User: The target is aspartate-semialdehyde dehydrogenase from Alphaproteobacteria.

Target sequence: MNIWNFDLRSLAAASILILSACSAEPSKDAGSADETTPEQNGAAPSTGSDAAVQSDAVLAVDGEGLRLFNPTSGSASPIPFGRPQADVLAPLERMRGPAGQGVNQDCGAGPVEYASWPDGLSLVFQDGRFAGWGLDGRAAGALTTASGIGPGSTRAALDAVYGDVRVTRTSLGNEFSAGSFSGVLDGPNATSLITDMWAGTSCVAR

Starting nanobody, numbered sequentially along the chain: QVQLVESGGGLVQVGGSLRLSCVVSGSQTGHGGVGWYRQAPGKRREMVADISIFGFIRYAGSVKGRFTISRDNAKKTSYLQMNNVKPEDTGVYYCRLASSNTYWGQGTQVTVSS

Here is the predicted structure of the unmutated complex.
Amino acid sequence: MNIWNFDLRSLAAASILILSACSAEPSKDAGSADETTPEQNGAAPSTGSDAAVQSDAVLAVDGEGLRLFNPTSGSASPIPFGRPQADVLAPLERMRGPAGQGVNQDCGAGPVEYASWPDGLSLVFQDGRFAGWGLDGRAAGALTTASGIGPGSTRAALDAVYGDVRVTRTSLGNEFSAGSFSGVLDGPNATSLITDMWAGTSCVAR
Amino acid sequence: QVQLVESGGGLVQVGGSLRLSCVVSGSQTGHGGVGWYRQAPGKRREMVADISIFGFIRYAGSVKGRFTISRDNAKKTSYLQMNNVKPEDTGVYYCRLASSNTYWGQGTQVTVSS
């Protein structure tokens, strides 16, 4: 089993800080003078769109929502549960491509809207707000918590990071809770692997 | 340990319907997420539909609106209802656990004839 990629990429605790506008705007490249105004910075159009379109940003999950890390700047931006749906979905679709969307009327928490990507990430929205996330095994080697725990991690790695992991047998198999997120292991041993993880509102049926 | 067994394939006329079944059994007794894939002669295996452990469904564009994936948790079974079938739906249909690339069924042949 490959656990090598979880700690390299997902540990980048970075998000870009967006520079605000600069009022000393020159009319340089409108006027075509090249020496003083560097690229078209430049007046620091401090827009959030730059962070939303950067393809090197790293997405992580946690028990309170999502995080975006920018490995270049070292910045991190939380995306907590409760945020309006459009404010979560739009930036993620710019990063990851369009999500498949649907409604689960039979969710135990009541009807939800969801957005899913082919790499195994799903987001749950309820009452127009970000309410939960889920990862399945397709996210192995790509999506993790900031500490590198995700699908494909061992039970031993989970225990090394979280001090109070509890595992019970349910109709899902070896279901665990680790603080504010939960998941499933493919067996009862220290070498068993996480196959699925979720936090917040969940539609997991037992 | 985990086994997936597809059934329900066969010959179906263009515009007809067919229902495939995938029964999951073994050490992981949960019904997890299941994906349906197909392989036409000379082509790569392609995703058709899947349903996650969370009950979230995706379809390939070529089958959306014609095929429906569902599951029966008590029977540990996933179904693929194929309606309004076309000649390009011909192929071997496989189910797989959505959380693993390792566990596949043996496949069931679907042949669409005019």
């Amino acid at each position: 089993m490959n656990i090598w990629n979880f700690d390299l990429r997902s540990l980048a605790a970075a998000s870009i800080l967006i520079l605000s506008a600069c009022s000393a705007e020159p009319s340089k490249d409108a006027g075509s003078a090249d020496e003083t105004t560097p690229e078209q910075n430049g007046a620091a159009p401090s827009t959030g769109s730059d962070a939303a379109v950067q393809s090197d940003a790293v997405l992580a999950v946690d028990g309170e929502g999502l995080r975006l890390f920018n490995p270049t700047s070292g910045s991190a931006s939380p995306i907590p549960f409760g945020r309006p749906q459009a404010d979560v979905l739009a930036p993620l679709e710019r990063m990851r491509g369009p999500a498949g969307q649907g409604v689960n009327q039979d969710c135990g928490a009541g009807p939800v809207e969801y957005a899913s990507w082919p790499d195994g990430l799903s987001l749950v929205f309820q009452d127009g707000r970000f309410a939960g996330w889920g990862l399945d095994g397709r996210a192995a080697g790509a999506l993790t918590t900031a500490s590198g725990i995700g699908p494909g991690s061992t039970r031993a790695a989970l225990d090394a990071v979280y001090g109070d992991v509890r595992v019970t047998r349910t109709s899902l198999g070896n279901e665990f809770s680790a603080g504010s997120f939960s998941g499933v292991l493919d067996g009862p041993n220290a070498t068993s692997l996480i196959t699925d993880m979720w936090a917040g509102t969940s539609c997991v049926a037992r | 340990q985990v086994q997936l067994v597809e059934s329900g394939g066969g010959l179906v006329q263009v515009g007809g319907s067919l229902r495939l079944s995938c029964v999951v059994s073994g050490s992981q007794t949960g019904h997890g997420g299941v994906g349906w894939y197909r392989q036409a002669p000379g082509k790569r295996r392609e995703m058709v539909a899947d349903i996650s452990i969370f009950g979230f469904i995706r379809y390939a564009g070529s089958v959306k609106g014609r095929f429906t994936i569902s599951r029966d948790n008590a029977k540990k079974t996933s179904y693929l209802q194929m309606n309004n079938v076309k000649p390009e739906d011909t192929g071997v249909y496989y189910c797989r656990l959505a959380s693993s690339n390792t566990y596949w069924g043996q496949g069931t042949q679907v042949t669409v004839s005019s």

Advisor: All structures and binding effects here are computed, and would need experiments to confirm them.

User: What does F54Y/F56L do in the nanobody's CDR2?

Advisor: F54 lies against target G134, L135, W198 and V204, with a backbone hydrogen bond to N104, while F56 meets target Y114, S122, V124 and C203. The mutant is predicted to bind much more weakly. It has no reliable pose, so neither the added hydroxyl nor the lost ring can be singled out.

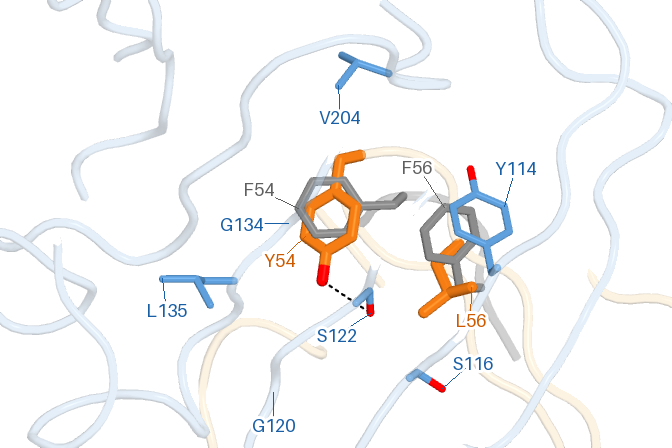
F54Y/F56L near target Y114, L135 and V204, with old side chains gray, new ones orange and target residues blue. These views use one predicted model apiece and draw its polar contacts as dashes; a bond that most other predictions lack is treated as absent in the text.

User: What about T29K in CDR1?

Advisor: T29 only grazes target R169 and S171. Predicted binding is essentially unchanged, so the starting design remains the reference. Lysine just brushes S171, suggesting that this position contributes little here.

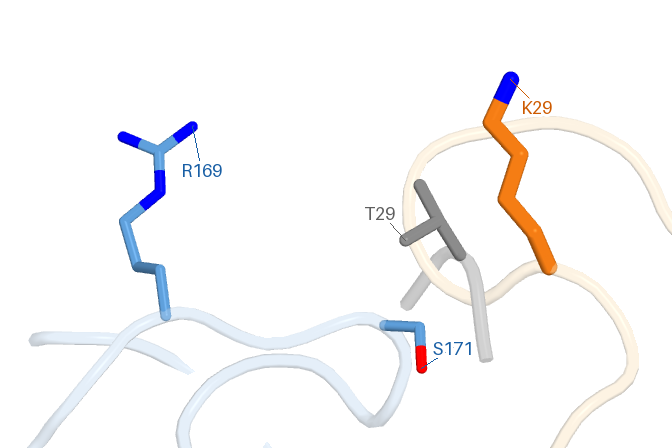
T29K beside target R169 and S171.

User: And T29M/I53V/S99H?

Advisor: Besides T29's light contacts, I53 rests on target L172 and D196, and S99 in CDR3 on target T195. The calculation disfavors this mutant. V53 keeps D196 but loses L172, while M29 skims target S171 and H99 skims T195 and D196. Shortening isoleucine may cost hydrophobic contact, though that mutation is not isolated.

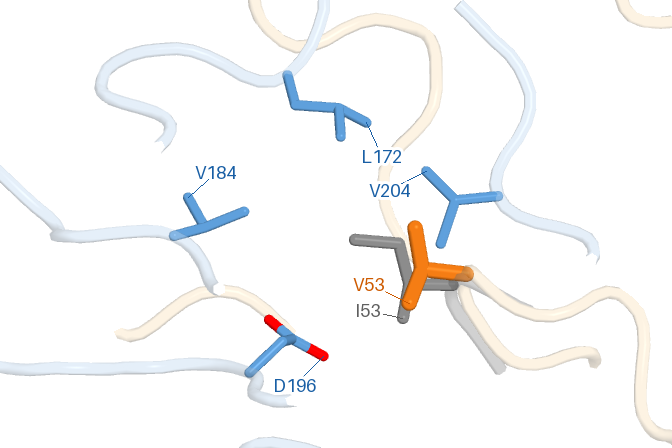
I53V among target L172, V184, D196 and V204.

User: How does F56H fare alone?

Advisor: F56 covers the target patch around Y114 and V124. The mutant is predicted to bind about as tightly as the reference and is not kept. In a shifted pose, histidine retains Y114 and hydrogen-bonds to target S122, perhaps offsetting lost packing and the lost bond from binder F54 to target N104.

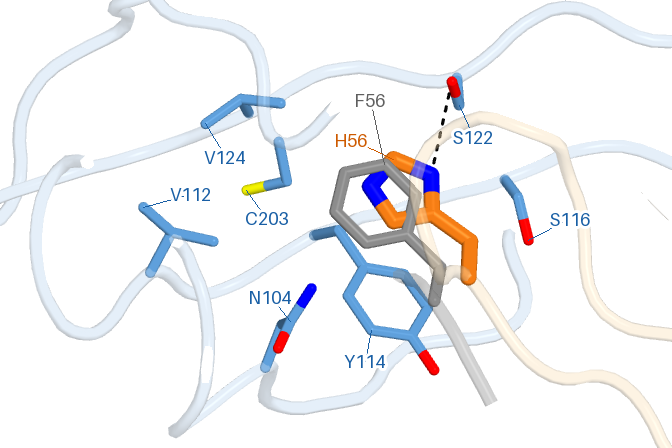
F56H with target Y114, S122, V124 and C203.

User: What happens with F54A/R58W?

Advisor: F54 sits against target W198 and its neighbors, while R58 touches target S116 and P118, near the like-charged R138. Much weaker binding is predicted, with no dependable pose. Alanine would strip away hydrophobic packing, but the bulky tryptophan could also contribute.

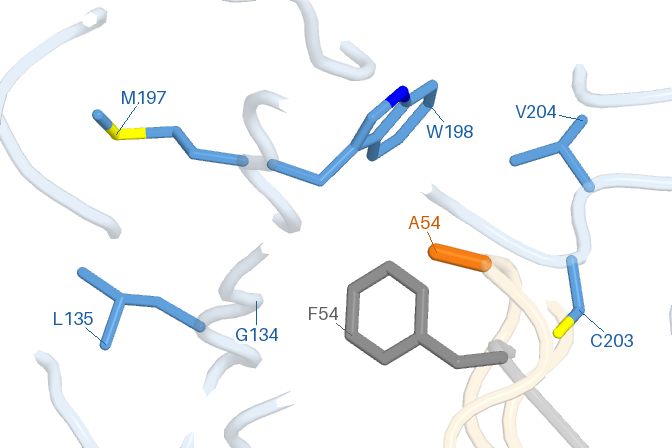
F54A facing target G134, L135, W198 and V204.

User: What about G30N/I53K?

Advisor: G30 lightly touches target S171 and L172, and I53 contacts target L172 and D196. This pair is strongly disfavored by the calculation, which cannot place the binder with confidence. Lysine might suit the aspartate but not the leucine, and replacing glycine might strain the loop; both ideas are conjecture.

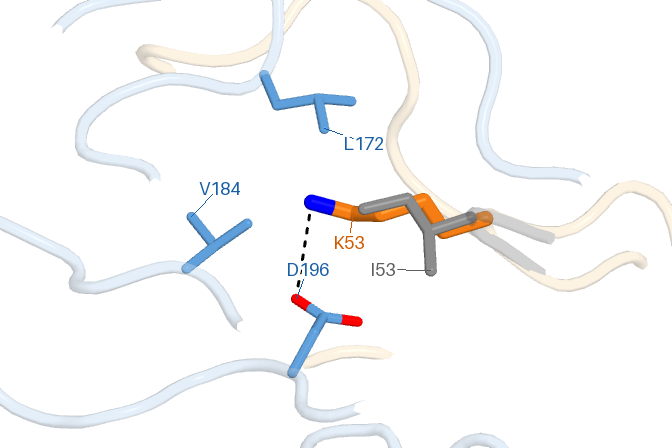
I53K near target L172, V184 and D196.

User: And G32R/S100A?

Advisor: Neither G32 in CDR1 nor S100 in CDR3 has a consistent target contact. The mutant is predicted to bind more tightly and becomes the reference. R32 grazes target D186, T195 and D196, A100 rests on target L193, and binder H31 gains a hydrogen bond to the backbone of target A205. Positive charge near two aspartates and a small hydrophobic contact could each help.

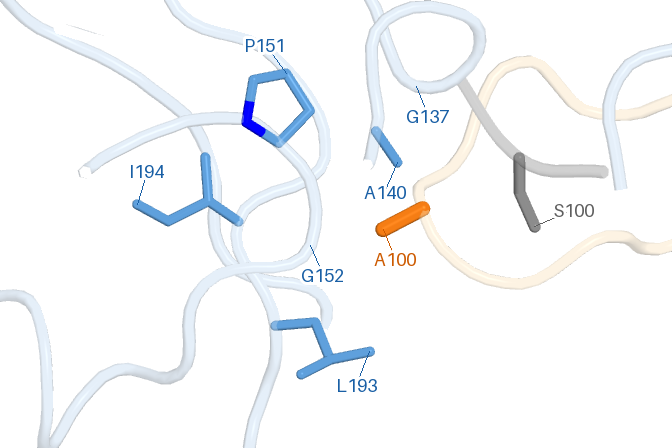
S100A near target G137, L193 and I194, with the old binder laid onto the new pose.

User: What does S52Y do in CDR2?

Advisor: S52 makes only glancing contact with target D136. Binding is predicted to weaken. Tyrosine reaches target S116, W117, P118, G120 and R138 and bonds to the W117 backbone, but the pose shifts. Despite other gains, binder Q28, I53 and R58 lose target R169, D196 and S116, respectively. Accommodating the ring seems to cost more than it returns.

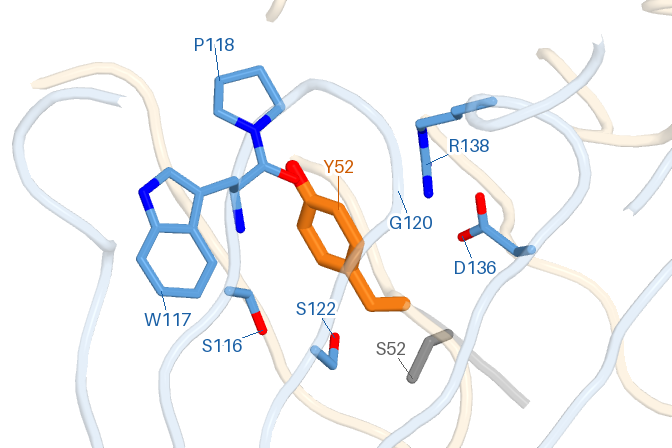
S52Y among target S116, W117, P118 and R138.

User: And S52N at the same position?

Advisor: Again the serine starts at the edge of target D136. This mutant is favored by the calculation and is carried forward as the reference. Asparagine hydrogen-bonds to target S122, probably because it extends polar reach while staying small enough to preserve the pose.

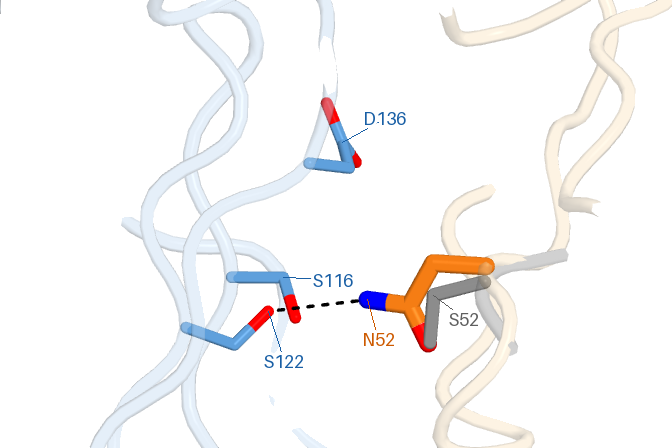
S52N beside target S116, S122 and D136.

User: What follows from N52A?

Advisor: N52 supplies that bond to target S122. The mutant is predicted to bind far more weakly, and its placement is uncertain. Alanine's side chain cannot hydrogen-bond, so, since serine also supports a pose, a compact polar group appears important here.

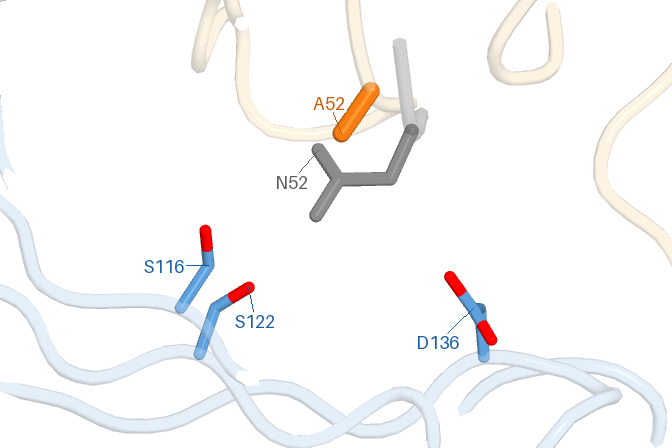
N52A beside target S116, S122 and D136.

User: How about F54L/F56L?

Advisor: In this reference, F54 contacts target G134, W198 and V204, and F56 contacts target N104, Y114, S122, V124 and C203. The calculation strongly disfavors the pair. As the pose shifts, L54 keeps its partners and adds a backbone bond to C203, but L56 retains only Y114 and V124. Binder H31 also loses its backbone bond to target S171. Hydrophobicity alone may not replace broad aromatic rings.

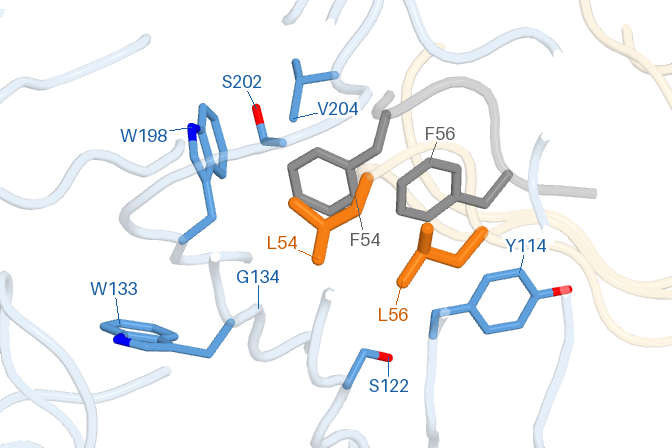
F54L/F56L with target Y114, G134, W198 and V204.

User: What about D50N/S99N/A100E?

Advisor: D50 in CDR2 forms a salt bridge with target R138. S99 now skims target G137 and R138, and A100 skims target G137, A140, G152 and I194. Predicted binding is much weaker. In a shifted pose, N50 and E100 lack stable contacts, N99 grazes target T195 and D196, and binder H31 loses its hydrogen bonds. The broken salt bridge is a plausible cause, though the CDR3 mutations may share responsibility.

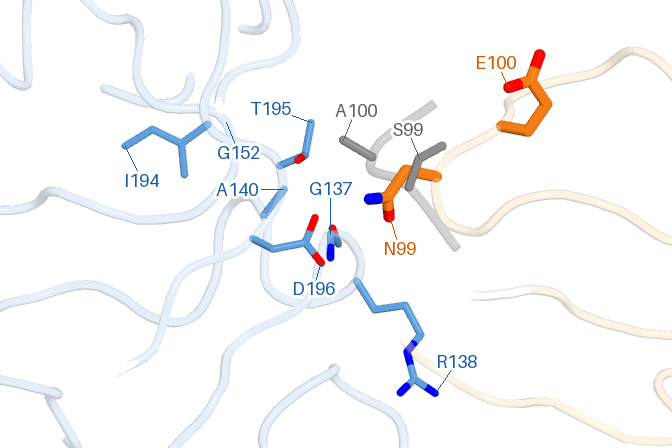
S99N/A100E near target G137, R138, T195 and D196.

User: And N52A/F54L?

Advisor: N52 bonds to target S122, and F54 lies on target G134, W198 and V204. This mutant is heavily disfavored by the calculation and has no trustworthy pose. N52A alone behaves similarly, so little can be inferred about leucine.

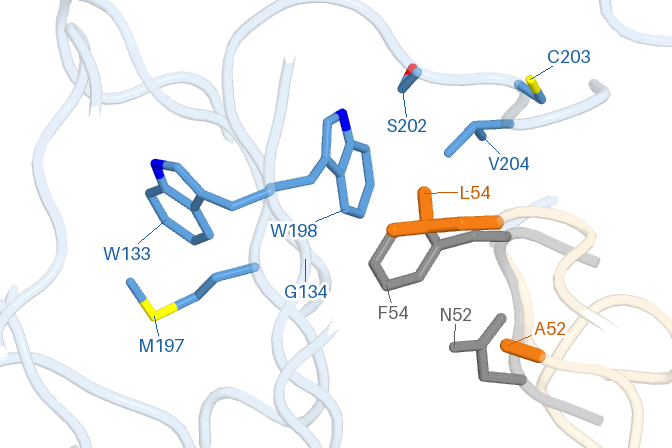
N52A/F54L with target G134, W198 and V204.

User: What does F56Y/A100G/N101L do?

Advisor: F56 occupies the target's Y114 patch, A100 lightly touches the area around target G137, and N101 brushes target D186 and L193. The mutant is predicted to bind much more weakly. Y56 keeps its partners except target N104, G100 grazes G137, and L101 meets target T195. The pose moves, taking binder H31 off target L172 and I53 off target W198. New contacts also form, so the contacts do not readily explain so large a drop.

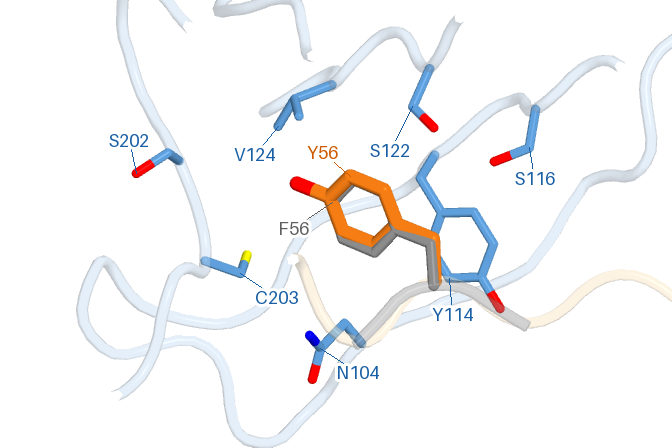
F56Y among target N104, Y114, S122 and V124.

User: How does D50A/I57V compare?

Advisor: D50 pairs with target R138, and the I57 backbone bonds to target Y114. Weaker binding is predicted. Valine preserves the backbone bond in a shifted pose, whereas alanine has no lasting contact, making the missing salt bridge the likelier cause.

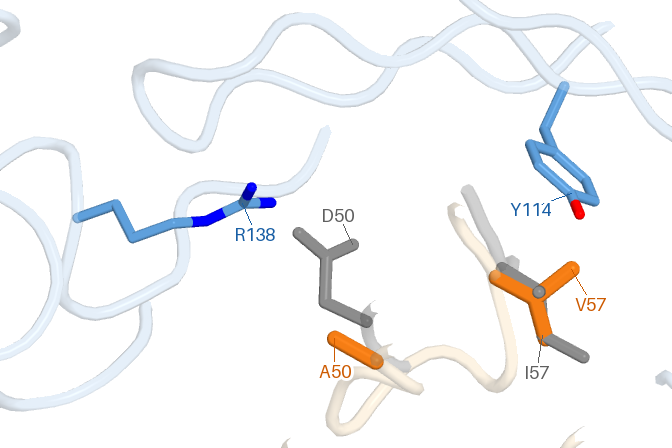
D50A/I57V with target Y114 and R138.

User: What about H31R/G33L/A98V?

Advisor: H31 lies against target S171 and L172 and bonds to the backbones of S171 and A205. G33 has no regular partner, and A98 touches target D136. The calculation favors this mutant, which becomes the reference. R31 keeps L172 and A205, L33 meets target R138, and V98 meets target G137. With the pose shifted, binder R32 gains target V184 and bonds to the backbones of L172 and L185. Added packing and a better seated R32 may explain the gain, but no single mutation can be credited.

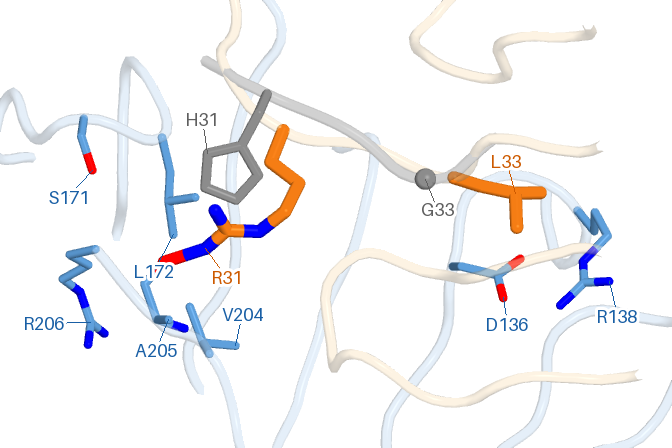
H31R/G33L near target R138, S171, L172 and A205.

User: And G30F/D50V?

Advisor: G30 grazes target S171 and L172, while D50 maintains its salt bridge with target R138. Far weaker binding is predicted. F30 finds no steady partner, V50 scarcely reaches R138, and binder R32 loses its bond to target L185. Losing the negative charge fits the other D50 mutants, although replacing glycine could also hurt.

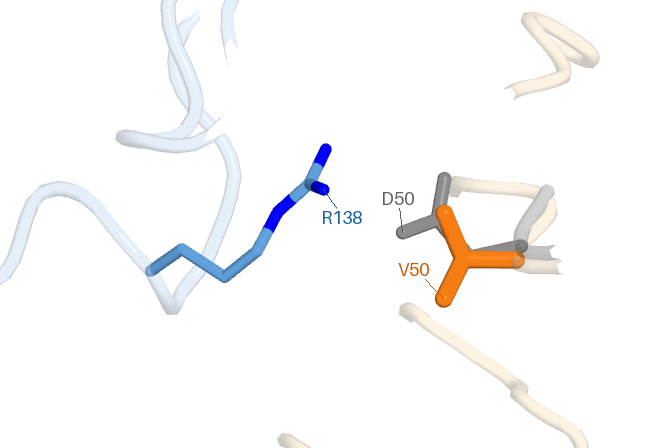
D50V beside target R138.

User: Which design is best overall?

Advisor: The one carrying H31R/G32R/G33L/S52N/A98V/S100A is predicted to bind far more tightly than the start, with a confidently modelled interface.

Its sequence: QVQLVESGGGLVQVGGSLRLSCVVSGSQTGRRLVGWYRQAPGKRREMVADINIFGFIRYAGSVKGRFTISRDNAKKTSYLQMNNVKPEDTGVYYCRLVSANTYWGQGTQVTVSS

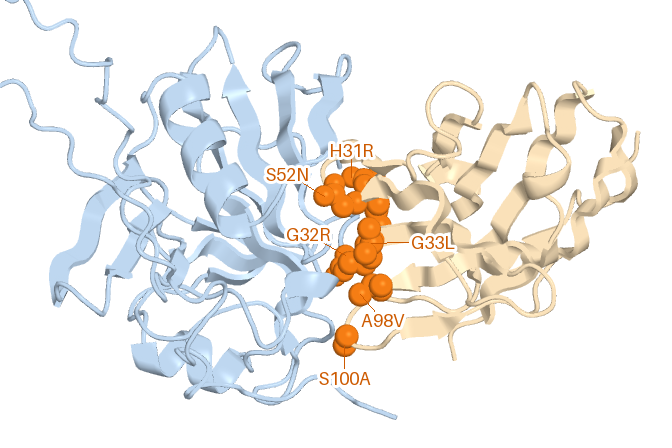
The final complex, with the target pale blue, the binder pale orange and side chains that differ from the start as orange spheres.

User: So what does this target want from a binder?

Advisor: The predictions favor an aromatic and hydrophobic core in CDR2: F54 against target G134, L135, W198 and V204, F56 against target Y114 and V124, and I53 reaching target L172. Histidine is tolerated at 56. Beside that core, they favor aspartate at 50 to pair with target R138, and asparagine at 52, which bonds to target S122 and D136 in the final model. Position 52 has the clearest evidence, because it is varied alone.

In CDR1, the favored design uses arginines at 31 and 32 to reach the target backbone, with R32 also forming a salt bridge to target D196. Nonpolar L33, V98 and A100 add packing against target R138, G137 and L193, respectively. These mutations arrive in groups, so their individual value is uncertain.

The predictions argue against alanine or tyrosine at 52, and against combinations that remove the charge at 50 or replace I53 or F54. They also suggest caution with bulky additions that gain local contacts while displacing established ones.